Reshaping a helical minibinder against a folate-pathway kinase

The starting design is an 85-residue helical minibinder that rests its second and third helices against 2-amino-4-hydroxy-6-hydroxymethyldihydropteridine pyrophosphokinase, a folate biosynthesis enzyme from Spirochaeta thermophila. None of these binders has been made or assayed, and every structure and outcome here is a computed prediction.

Target sequence: MATTYIAVGSNRGDSLGIVGRLLSALRKRDPELRCASLYRSEPMYLRDQPDFLNTVIEFHTDLHPEALLRFLQELETNAGRNRAEEPRYGPRPLDLDILLYDDLLLTTPSLQIPHPRMQERLFVLVPLLELAPDLVDPRDGIPFRVKQEQAALHHPLHLEKIAPLV

Starting binder: RTLREYFGSEDAAEMRELAFEAYDVLYDTLEAQVRRRGARRGLSEEETERELERATREFDEFFRRGFPDVFPDPGEFAERRRRRR

Modelled complex:
Amino acid sequence: MATTYIAVGSNRGDSLGIVGRLLSALRKRDPELRCASLYRSEPMYLRDQPDFLNTVIEFHTDLHPEALLRFLQELETNAGRNRAEEPRYGPRPLDLDILLYDDLLLTTPSLQIPHPRMQERLFVLVPLLELAPDLVDPRDGIPFRVKQEQAALHHPLHLEKIAPLV
Amino acid sequence: RTLREYFGSEDAAEMRELAFEAYDVLYDTLEAQVRRRGARRGLSEEETERELERATREFDEFFRRGFPDVFPDPGEFAERRRRRR
């Protein structure tokens, strides 16, 4: 049983429903999953752009990394099909990224763990650290809370908590 | 322009039901996480229920404020939970 962290992003229409259905599917496999609060990005100067909903899920699984990737990709595909929007409204993306798989370091053509850009992304680091405030990056032994400070300086982003779960 | 005009009646009703389904799952997640935290801290059943009541009020307010076009009436959350029991 591995402990994994999965970044969740959704930026269109029924994004709340998409996230709810995702959580339902994941809880069937892992009743002990934890979900961070939901966050929304509100760009200060671009209020007419679609908001992103972001969170992180702590998911426990016996699936090895590539099988987990395929499972998450299936969930992304299913979420991209809106019954009311084929083909009228275009795709409703759900983005699922494996951030961490225990302390594993893995690089294959299809998968890189830890996620190579996670340390630059406040919309990942903020919810991740809500779930696991003492988490250390297995790549270099540096705590992710230090990397969050670096990301805030170099990749600032305003996040609004909109569904407190922690 | 009103929410009814903006969403259309049938599409708006469907969107709201999907949103309430999401609310149900997120609320169940919140409840489970509050109860697990209470157990880890050794809280009594009464203490845990008080924390859940506080967390529920905060959740409903943040959820409503986060999605105001979908949930214009905050009383609907409590009614939804009662119907599910």
């Amino acid at each position: 049983m591995a402990t994994t962290y999965i970044a969740v992003g959704s930026n269109r229409g029924d994004s709340l429903g998409i996230v709810g259905r995702l959580l339902s599917a994941l809880r069937k496999r892992d009743p002990e999953l934890r979900c961070a609060s939901l966050y929304r990005s509100e760009p200060m100067y671009l209020r007419d752009q679609p908001d992103f909903l972001n969170t992180v899920i702590e998911f426990h699984t016996d699936l090895h990394p590539e099988a987990l990737l395929r499972f998450l990709q299936e969930l992304e595909t299913n979420a991209g099909r809106n019954r009311a929007e084929e083909p009228r409204y275009g795709p409703r993306p759900l983005d699922l990224d494996i951030l961490l798989y225990d302390d594993l370091l893995l690089t294959t053509p299809s998968l890189q763990i830890p996620h190579p850009r996670m340390q630059e992304r406040l919309f990942v680091l903020v919810p991740l650290l809500e779930l696991a405030p003492d988490l250390v990056d297995p790549r270099d032994g540096i705590p992710f809370r230090v990397k969050q400070e670096q990301a805030a300086l170099h990749h600032p982003l305003h996040l609004e908590k909109i569904a407190p779960l922690v | 322009r009103t929410l009814r005009e903006y969403f259309g009646s049938e599409d708006a009703a469907e969107m709201r039901e999907l949103a309430f389904e999401a609310y149900d799952v997120l609320y169940d997640t919140l409840e489970a996480q509050v109860r697990r935290r209470g157990a880890r801290r050794g809280l009594s059943e009464e203490e845990t229920e008080r924390e859940l009541e506080r967390a529920t009020r905060e959740f409903d307010e943040f959820f409503r404020r986060g999605f105001p076009d979908v949930f214009p009436d905050p009383g609907e959350f409590a009614e939804r939970r009662r119907r599910r029991r």

The binder's helix 2 runs along a target helix, with Ala22 against the target's Leu16, Val25 against Leu23, and Leu26 against Leu23 and the strand residue Leu38. Farther along, binder Leu30 meets target Leu165, while binder Gln33 and Arg36 make hydrogen bonds to the target's backbone. Helix 3 lays Phe59, Phe62 and Phe63 over the target's C-terminal stretch, around Ala163 and Pro164, and the following loop brings Phe67 and Phe71 to target Leu16.

Each mutant is compared with the parent, meaning the best design so far. Mutations always refer to the binder.

1. F59M and F62Q, both in helix 3, are together predicted to weaken binding. In the parent, Phe59 covers the target's Ala163, Pro164 and Leu165, whereas Met59 only grazes Pro164. Gln62 still lies against Pro164, as Phe62 does. Trading aromatic rings for a flexible chain and a polar amide probably leaves this nonpolar stretch less well covered, though the cost cannot be divided between the mutations. The parent is kept.

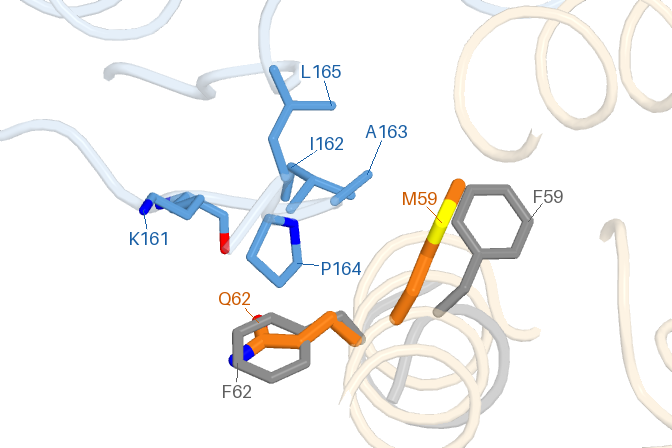
F59M and F62Q beside target residues Lys161 to Leu165, with old side chains in gray, new ones in orange and the target's residues in blue. Only one of the repeated predictions is pictured each time, with dashes for its possible hydrogen bonds; the text counts only contacts that most of the models share.

2. E76S, in helix 4, is predicted to be neutral. Neither the glutamate nor the serine makes lasting contact with the target, so removing this negative charge has little to act on. The mutation is not carried forward.

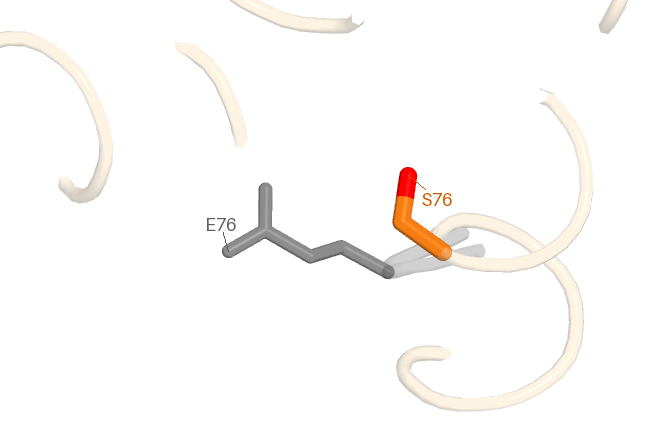
E76S, with no target residue near enough to be drawn.

3. With F62K alone, the mutant is expected to be a weaker binder. Lys62 still reaches the target's Pro164, but the binder shifts. Its Leu18, Ala19 and Val25 pick up contacts with the target's Gly17, Leu16 and Arg27, respectively. Meanwhile Gln33 loses its hydrogen bond to the backbone of target Cys35, Arg36 loses its salt bridge to target Glu32, and Glu58 leaves Pro164. A flat aromatic face stacks well on a proline ring, which may be why neither mutant with a polar residue at 62 matches the parent. Phe62 stays.

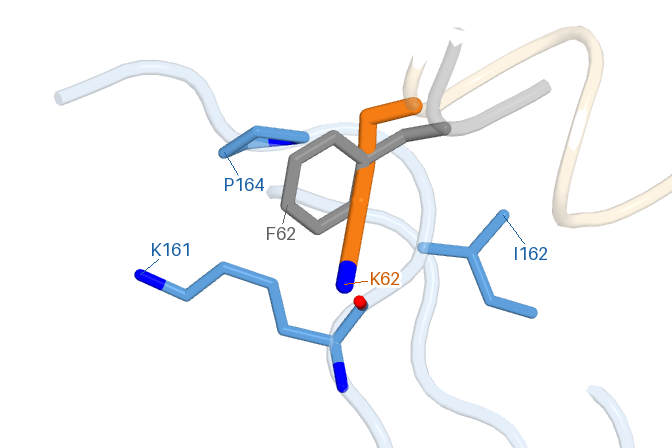
F62K next to the target's Lys161, Ile162 and Pro164.

4. G66I, in helix 3, is predicted to leave binding about where it was. The backbone of Gly66 hydrogen-bonds to the target's Arg40, and Ile66 replaces that with nonpolar contact to target Ile162. The pose moves, bringing binder Phe7 onto target Leu16 and taking binder Phe67 off Ile162. Gains and losses appear to cancel, and the parent is unchanged.

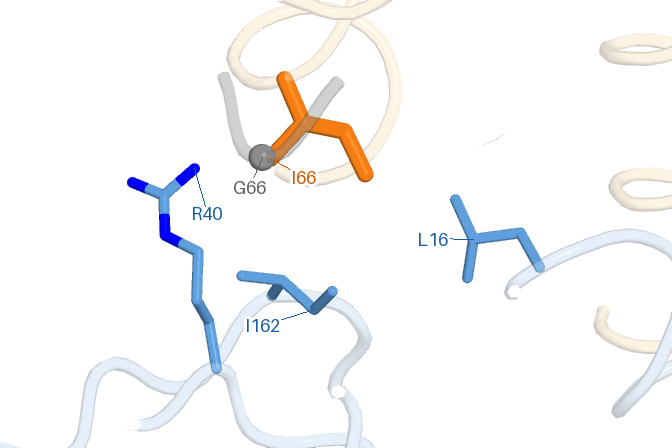
G66I among the target's Leu16, Arg40 and Ile162.

5. L30E, in helix 2, is predicted to be strongly deleterious. Leu30 sits against the target's Leu165, and with glutamate in its place the binder no longer docks in any reliable way. The likely reason is that a carboxylate pressed against a leucine gives up water and finds no polar partner in return. Leu30 is retained.

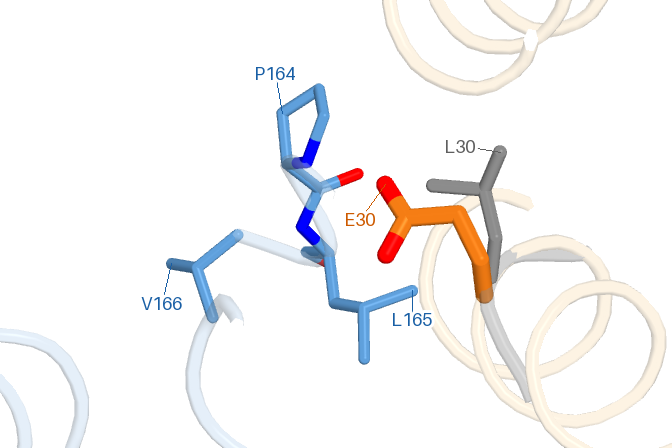
L30E laid onto the parent's pose, near the target's Pro164, Leu165 and Val166.

6. L26H, a turn earlier on the same helix, is predicted to weaken binding sharply. The parent's Leu26 nestles against the target's Leu23 and Leu38, while the histidine mutant has no dependable placement on the target. Histidine is rigid and carries ring nitrogens that need hydrogen-bond partners, so it is plausibly a poor match for a patch of leucines. The mutation is dropped.

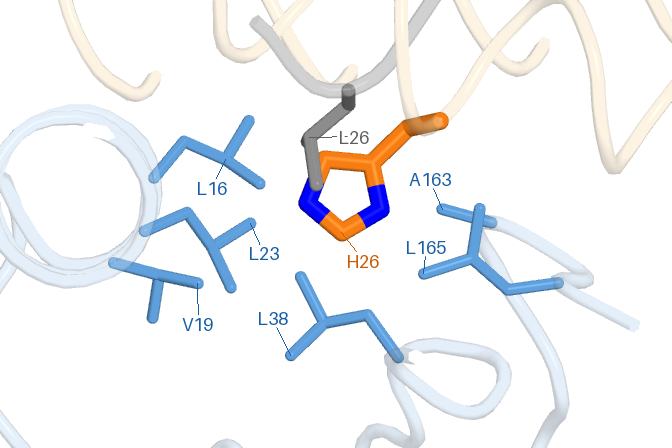
L26H with the target's Leu16, Val19, Leu23, Leu38, Ala163 and Leu165.

7. The L26N mutant is expected to be a much weaker binder. Again the packing against target Leu23 and Leu38 gives way to a complex too uncertain to interpret. Asparagine is close to leucine in shape but ends in a polar amide. Taken with the histidine result, this suggests that the position needs hydrophobic character as well as a suitable size. Leu26 remains.

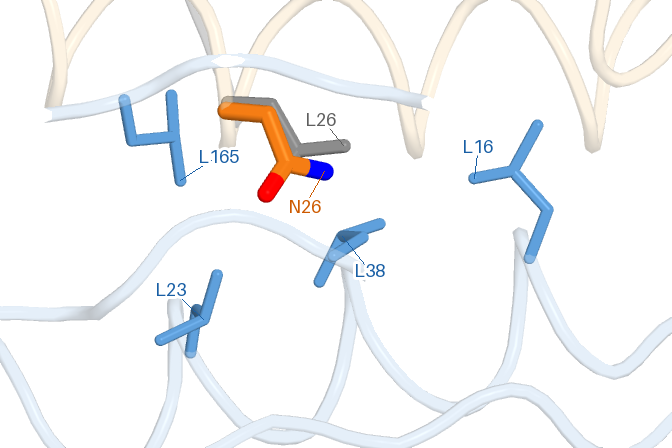
L26N placed on the parent's pose, beside the target's Leu16, Leu23, Leu38 and Leu165.

8. Q33Y, farther along helix 2, is predicted to weaken binding greatly. Gln33 hydrogen-bonds to the backbones of the target's Cys35 and Leu165, linking segments that are far apart in sequence. No trustworthy bound arrangement emerges for Tyr33. A glutamine amide can donate and accept hydrogen bonds at the end of a flexible chain, and a bulky phenol probably cannot reproduce that geometry. The parent keeps its glutamine.

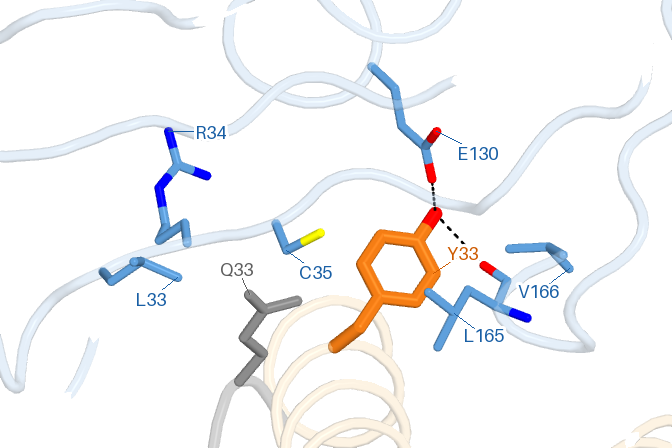
Q33Y near the target's Leu33, Arg34, Cys35, Glu130, Leu165 and Val166.

9. G66L is predicted to strengthen binding. Like isoleucine, leucine gives up the backbone hydrogen bond to the target's Arg40 and rests on target Ile162, while binder Phe67 loses touch with that residue. This time the shift in pose lets Tyr6, in binder helix 1, form backbone-to-backbone hydrogen bonds with the target's Ser15 and Leu16, although it also puts binder Arg1 near the like-charged target Arg40. Since both substitutions reach Ile162, that contact alone does not explain the gain. Leucine suits a helix better than β-branched isoleucine and may seat the binder so that helix 1 can engage. This mutant becomes the parent.

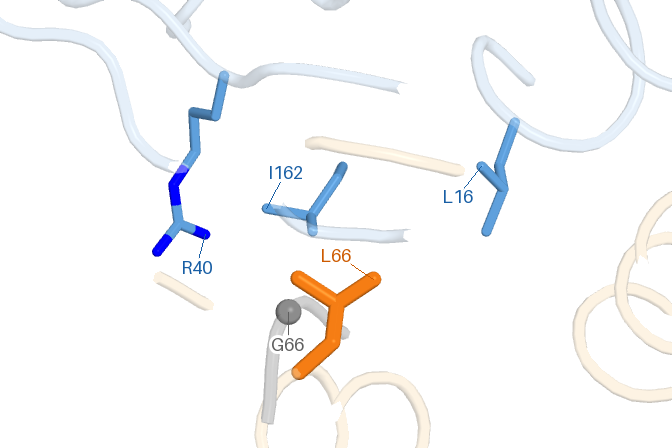
G66L with the target's Leu16, Arg40 and Ile162.

10. The charge reversal R36E, in helix 2, is predicted to be highly deleterious. Arg36 lies along the target's Glu32, forms a salt bridge with it, and hydrogen-bonds to the backbones of target Pro31 and Leu33. The glutamate mutant finds no convincing binding mode. It would face a like charge and could not donate hydrogen bonds to backbone carbonyls, either of which might account for the loss. Arg36 is kept.

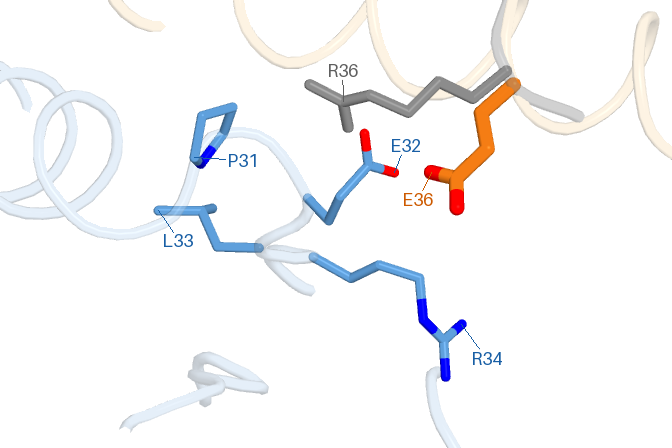
R36E overlaid on the parent's pose, next to target residues Pro31 to Arg34.

11. Y6R in helix 1 and T29I in helix 2 are predicted to be neutral as a pair. Besides its backbone bonds, Tyr6 hydrogen-bonds to the target's Arg40 and touches Ile162, but Arg6 holds on to nothing. Binder Phe7 also comes away from target Asp14 and Leu16, and binder Arg1 is no longer near target Arg40. At position 29, a hydrogen bond to target Arg27 becomes nonpolar packing against Leu23 and Arg27. That packing and the relieved repulsion may offset the loss of helix 1 contacts, but the effects are not separated. Neither mutation is kept.

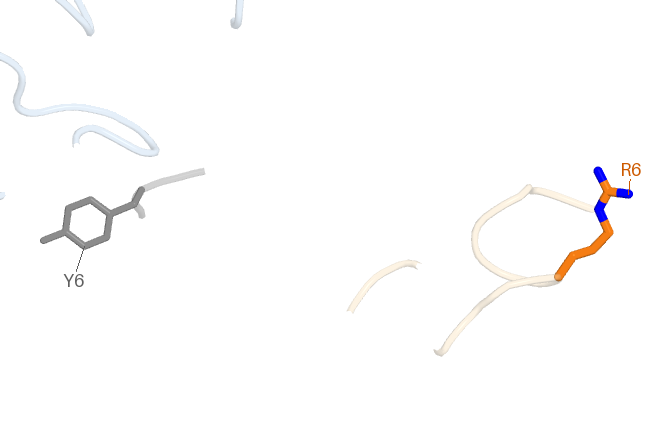
Y6R, with the parent binder laid onto the mutant's pose and no target residue close enough to draw.

12. Combining V25R in helix 2 with F67T in the loop after helix 3 is expected to give a far weaker binder. In this parent, Val25 lies over the target's Gly20 and Phe67 against Leu16. The double mutant cannot be placed with confidence. Arginine may be too long and charged for the close approach that a glycine allows, and threonine offers much less nonpolar surface than phenylalanine. Either could be responsible, and both are discarded.

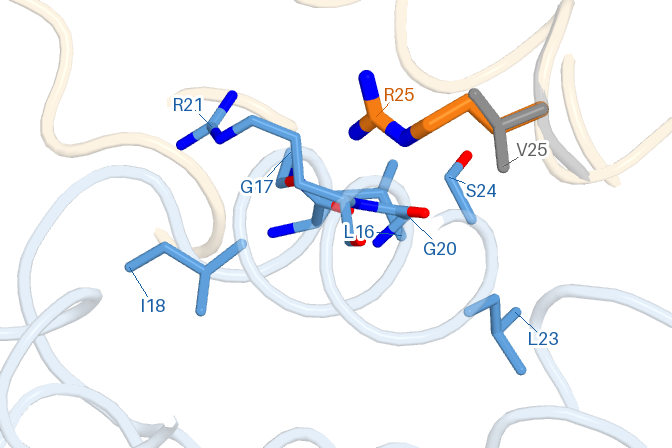
V25R set on the parent's pose, facing the target's Leu16, Gly17, Gly20, Arg21, Leu23 and Ser24.

13. E5N, in helix 1, is predicted to be beneficial. Glu5 sits close to the target's Asp51, one negative charge beside another, whereas the uncharged Asn5 merely brushes target Gly13. The neighboring binder Arg4 now forms a salt bridge with Asp51, though it also approaches target Arg40. Since asparagine itself makes so little contact, the gain probably comes from removing repulsion, perhaps helped by the new bridge. E5N is carried forward.

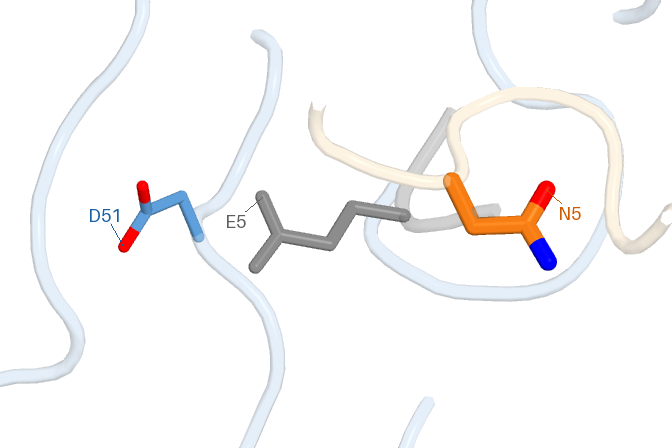
E5N and the target's Asp51.

14. F7T together with T29V is predicted to strengthen binding. Phe7 lies against the target's Asp14, Leu16 and Gly17, while the smaller Thr7 only skims Gly13 and Asp14. Val29 swaps threonine's hydroxyl for a methyl group, trading the hydrogen bond to target Arg27 for packing against Leu23 and Arg27, much as isoleucine does. Binder Arg4 loses both its bridge to target Asp51 and its proximity to target Arg40, so that bridge seems dispensable. Better nonpolar coverage at 29 is a plausible source of the gain, but neither mutation is tested alone. Both enter the parent.

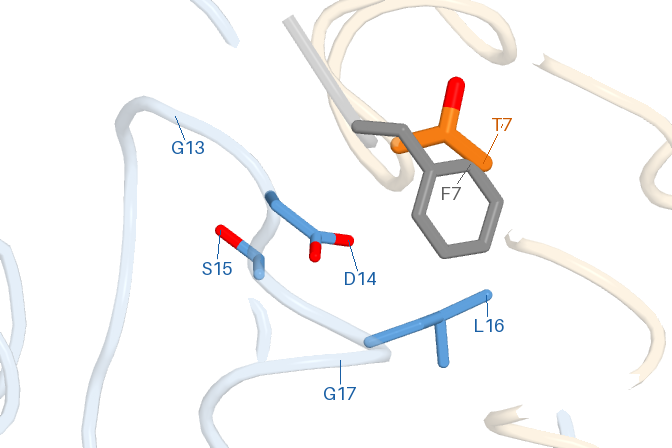
F7T alongside target residues Gly13 to Gly17.

15. Binding is predicted to weaken with T7Y. Tyr7 makes the same glancing contact with the target's Gly13 and Asp14 as Thr7, and the real change is next door. Binder Tyr6 trades its backbone bond with target Leu16 for one with Asp14, and it leaves Leu53 and Ile162 to lie against Ser15. The larger residue seems to pull its neighbor out of a hydrophobic seat while adding nothing of its own. Thr7 stays.

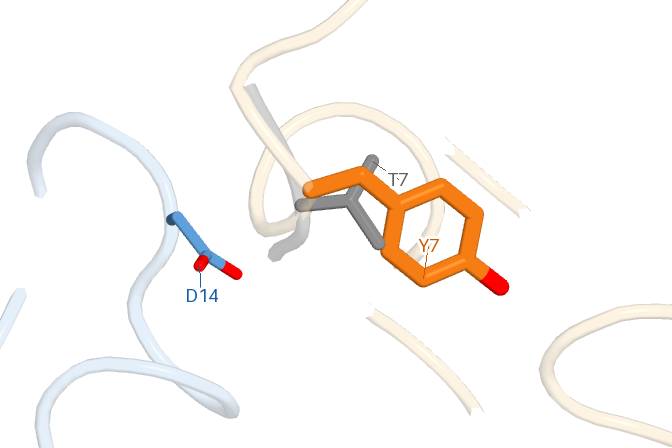
T7Y near the target's Asp14.

16. Y6A is predicted to be deleterious. Tyr6 is in contact with the target's Leu16, Leu53 and Ile162, and its backbone pairs with Ser15 and Leu16. Ala6 keeps none of this, even though it has the same backbone atoms. Arginine also loses these backbone bonds, which suggests that the ring holds the main chain in place. Here there is no second mutation that might compensate, and Tyr6 is retained.

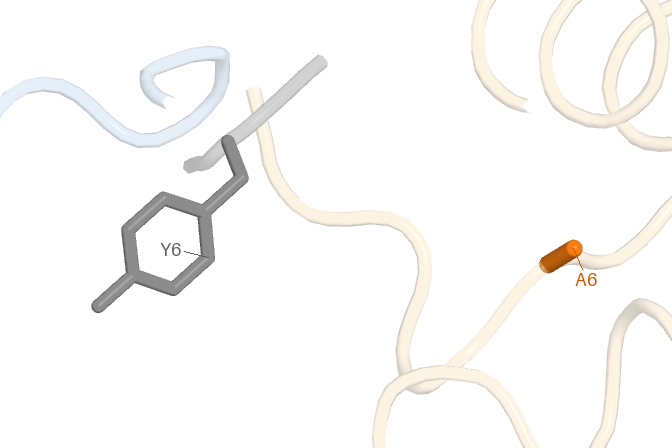
Y6A, with the parent binder superimposed on the mutant's pose and no target residue within drawing range.

17. L18I and V25G, both in helix 2, are predicted to weaken binding severely. Ile18 makes firmer contact with the target's Asp14 than Leu18 does, but Gly25 only grazes target Gly20 and Ser24, where valine sits snugly on Gly20. Binder Val29 loses target Arg27, and binder Phe62 loses target Lys161. A new salt bridge from binder Glu21 to target Arg21 and the easing of a repulsion between binder Arg40 and target Arg34 do not make up the difference. Glycine probably leaves a gap and loosens the helix, though L18I may share the blame. The parent stands.

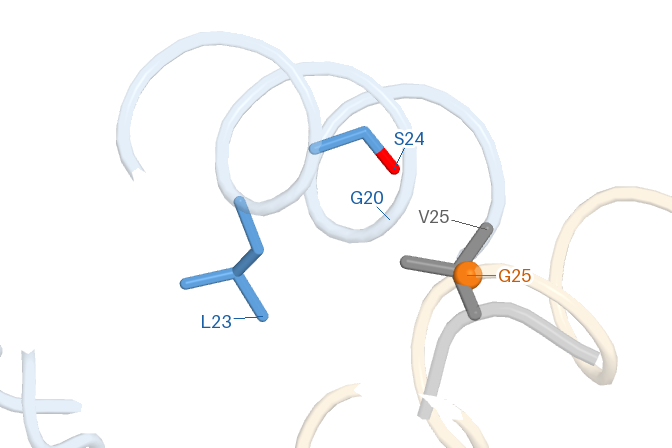
V25G opposite the target's Gly20, Leu23 and Ser24.

18. E58R, in helix 3, is predicted to be neutral. Both side chains lean on the target's Pro164, presumably through their aliphatic stems. Arginine also brings a positive charge near target Lys161, with no evident net cost. Glu58 is left in place.

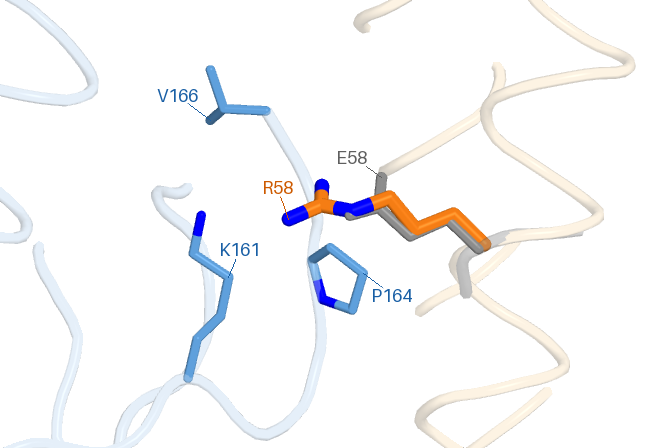
E58R with the target's Lys161, Pro164 and Val166.

The best design overall is mutant 14, which carries E5N, F7T, T29V and G66L. It is expected to be a much stronger binder than the starting design, and its interface is modelled with confidence.

Final binder: RTLRNYTGSEDAAEMRELAFEAYDVLYDVLEAQVRRRGARRGLSEEETERELERATREFDEFFRRLFPDVFPDPGEFAERRRRRR

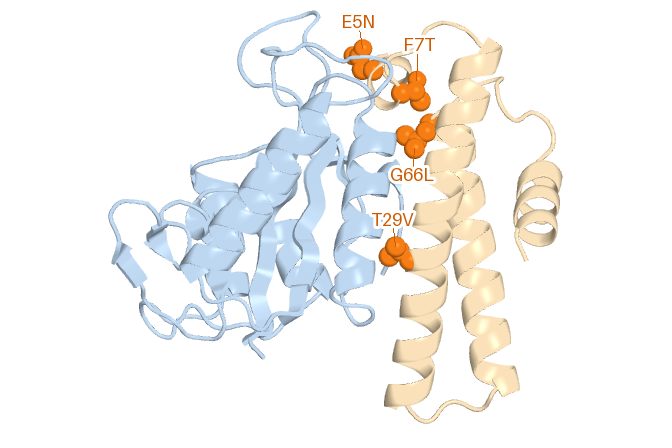
The final complex, with the target in pale blue, the binder in pale orange and the side chains that differ from the start as orange spheres.

For this target, the predictions favor a hydrophobic stripe along binder helix 2. Leu26 on target Leu38 and Leu30 on target Leu165 tolerate none of the polar replacements tried. Compact nonpolar residues appear to suit position 25, over target Gly20, and position 29, against Leu23 and Arg27, although that evidence comes from paired mutations. Beyond the stripe, the models favor precise polar contacts: glutamine at 33 for the backbones of target Cys35 and Leu165, and arginine at 36 for target Glu32 and the backbone around it.

On helix 3, they favor phenylalanine at 62 over target Pro164 and leucine at 66 against Ile162, with less direct support for keeping Phe59 and the loop's Phe67. On helix 1, they favor tyrosine at 6 to reach the target's Leu16, Leu53 and Ile162, threonine over tyrosine at 7, and an uncharged residue at 5. Positions 58 and 76 accept the changes tried. What the predictions argue against is polar groups on the target's leucines, a bulky ring at 33, and acidic side chains facing the target's Glu32 or Asp51.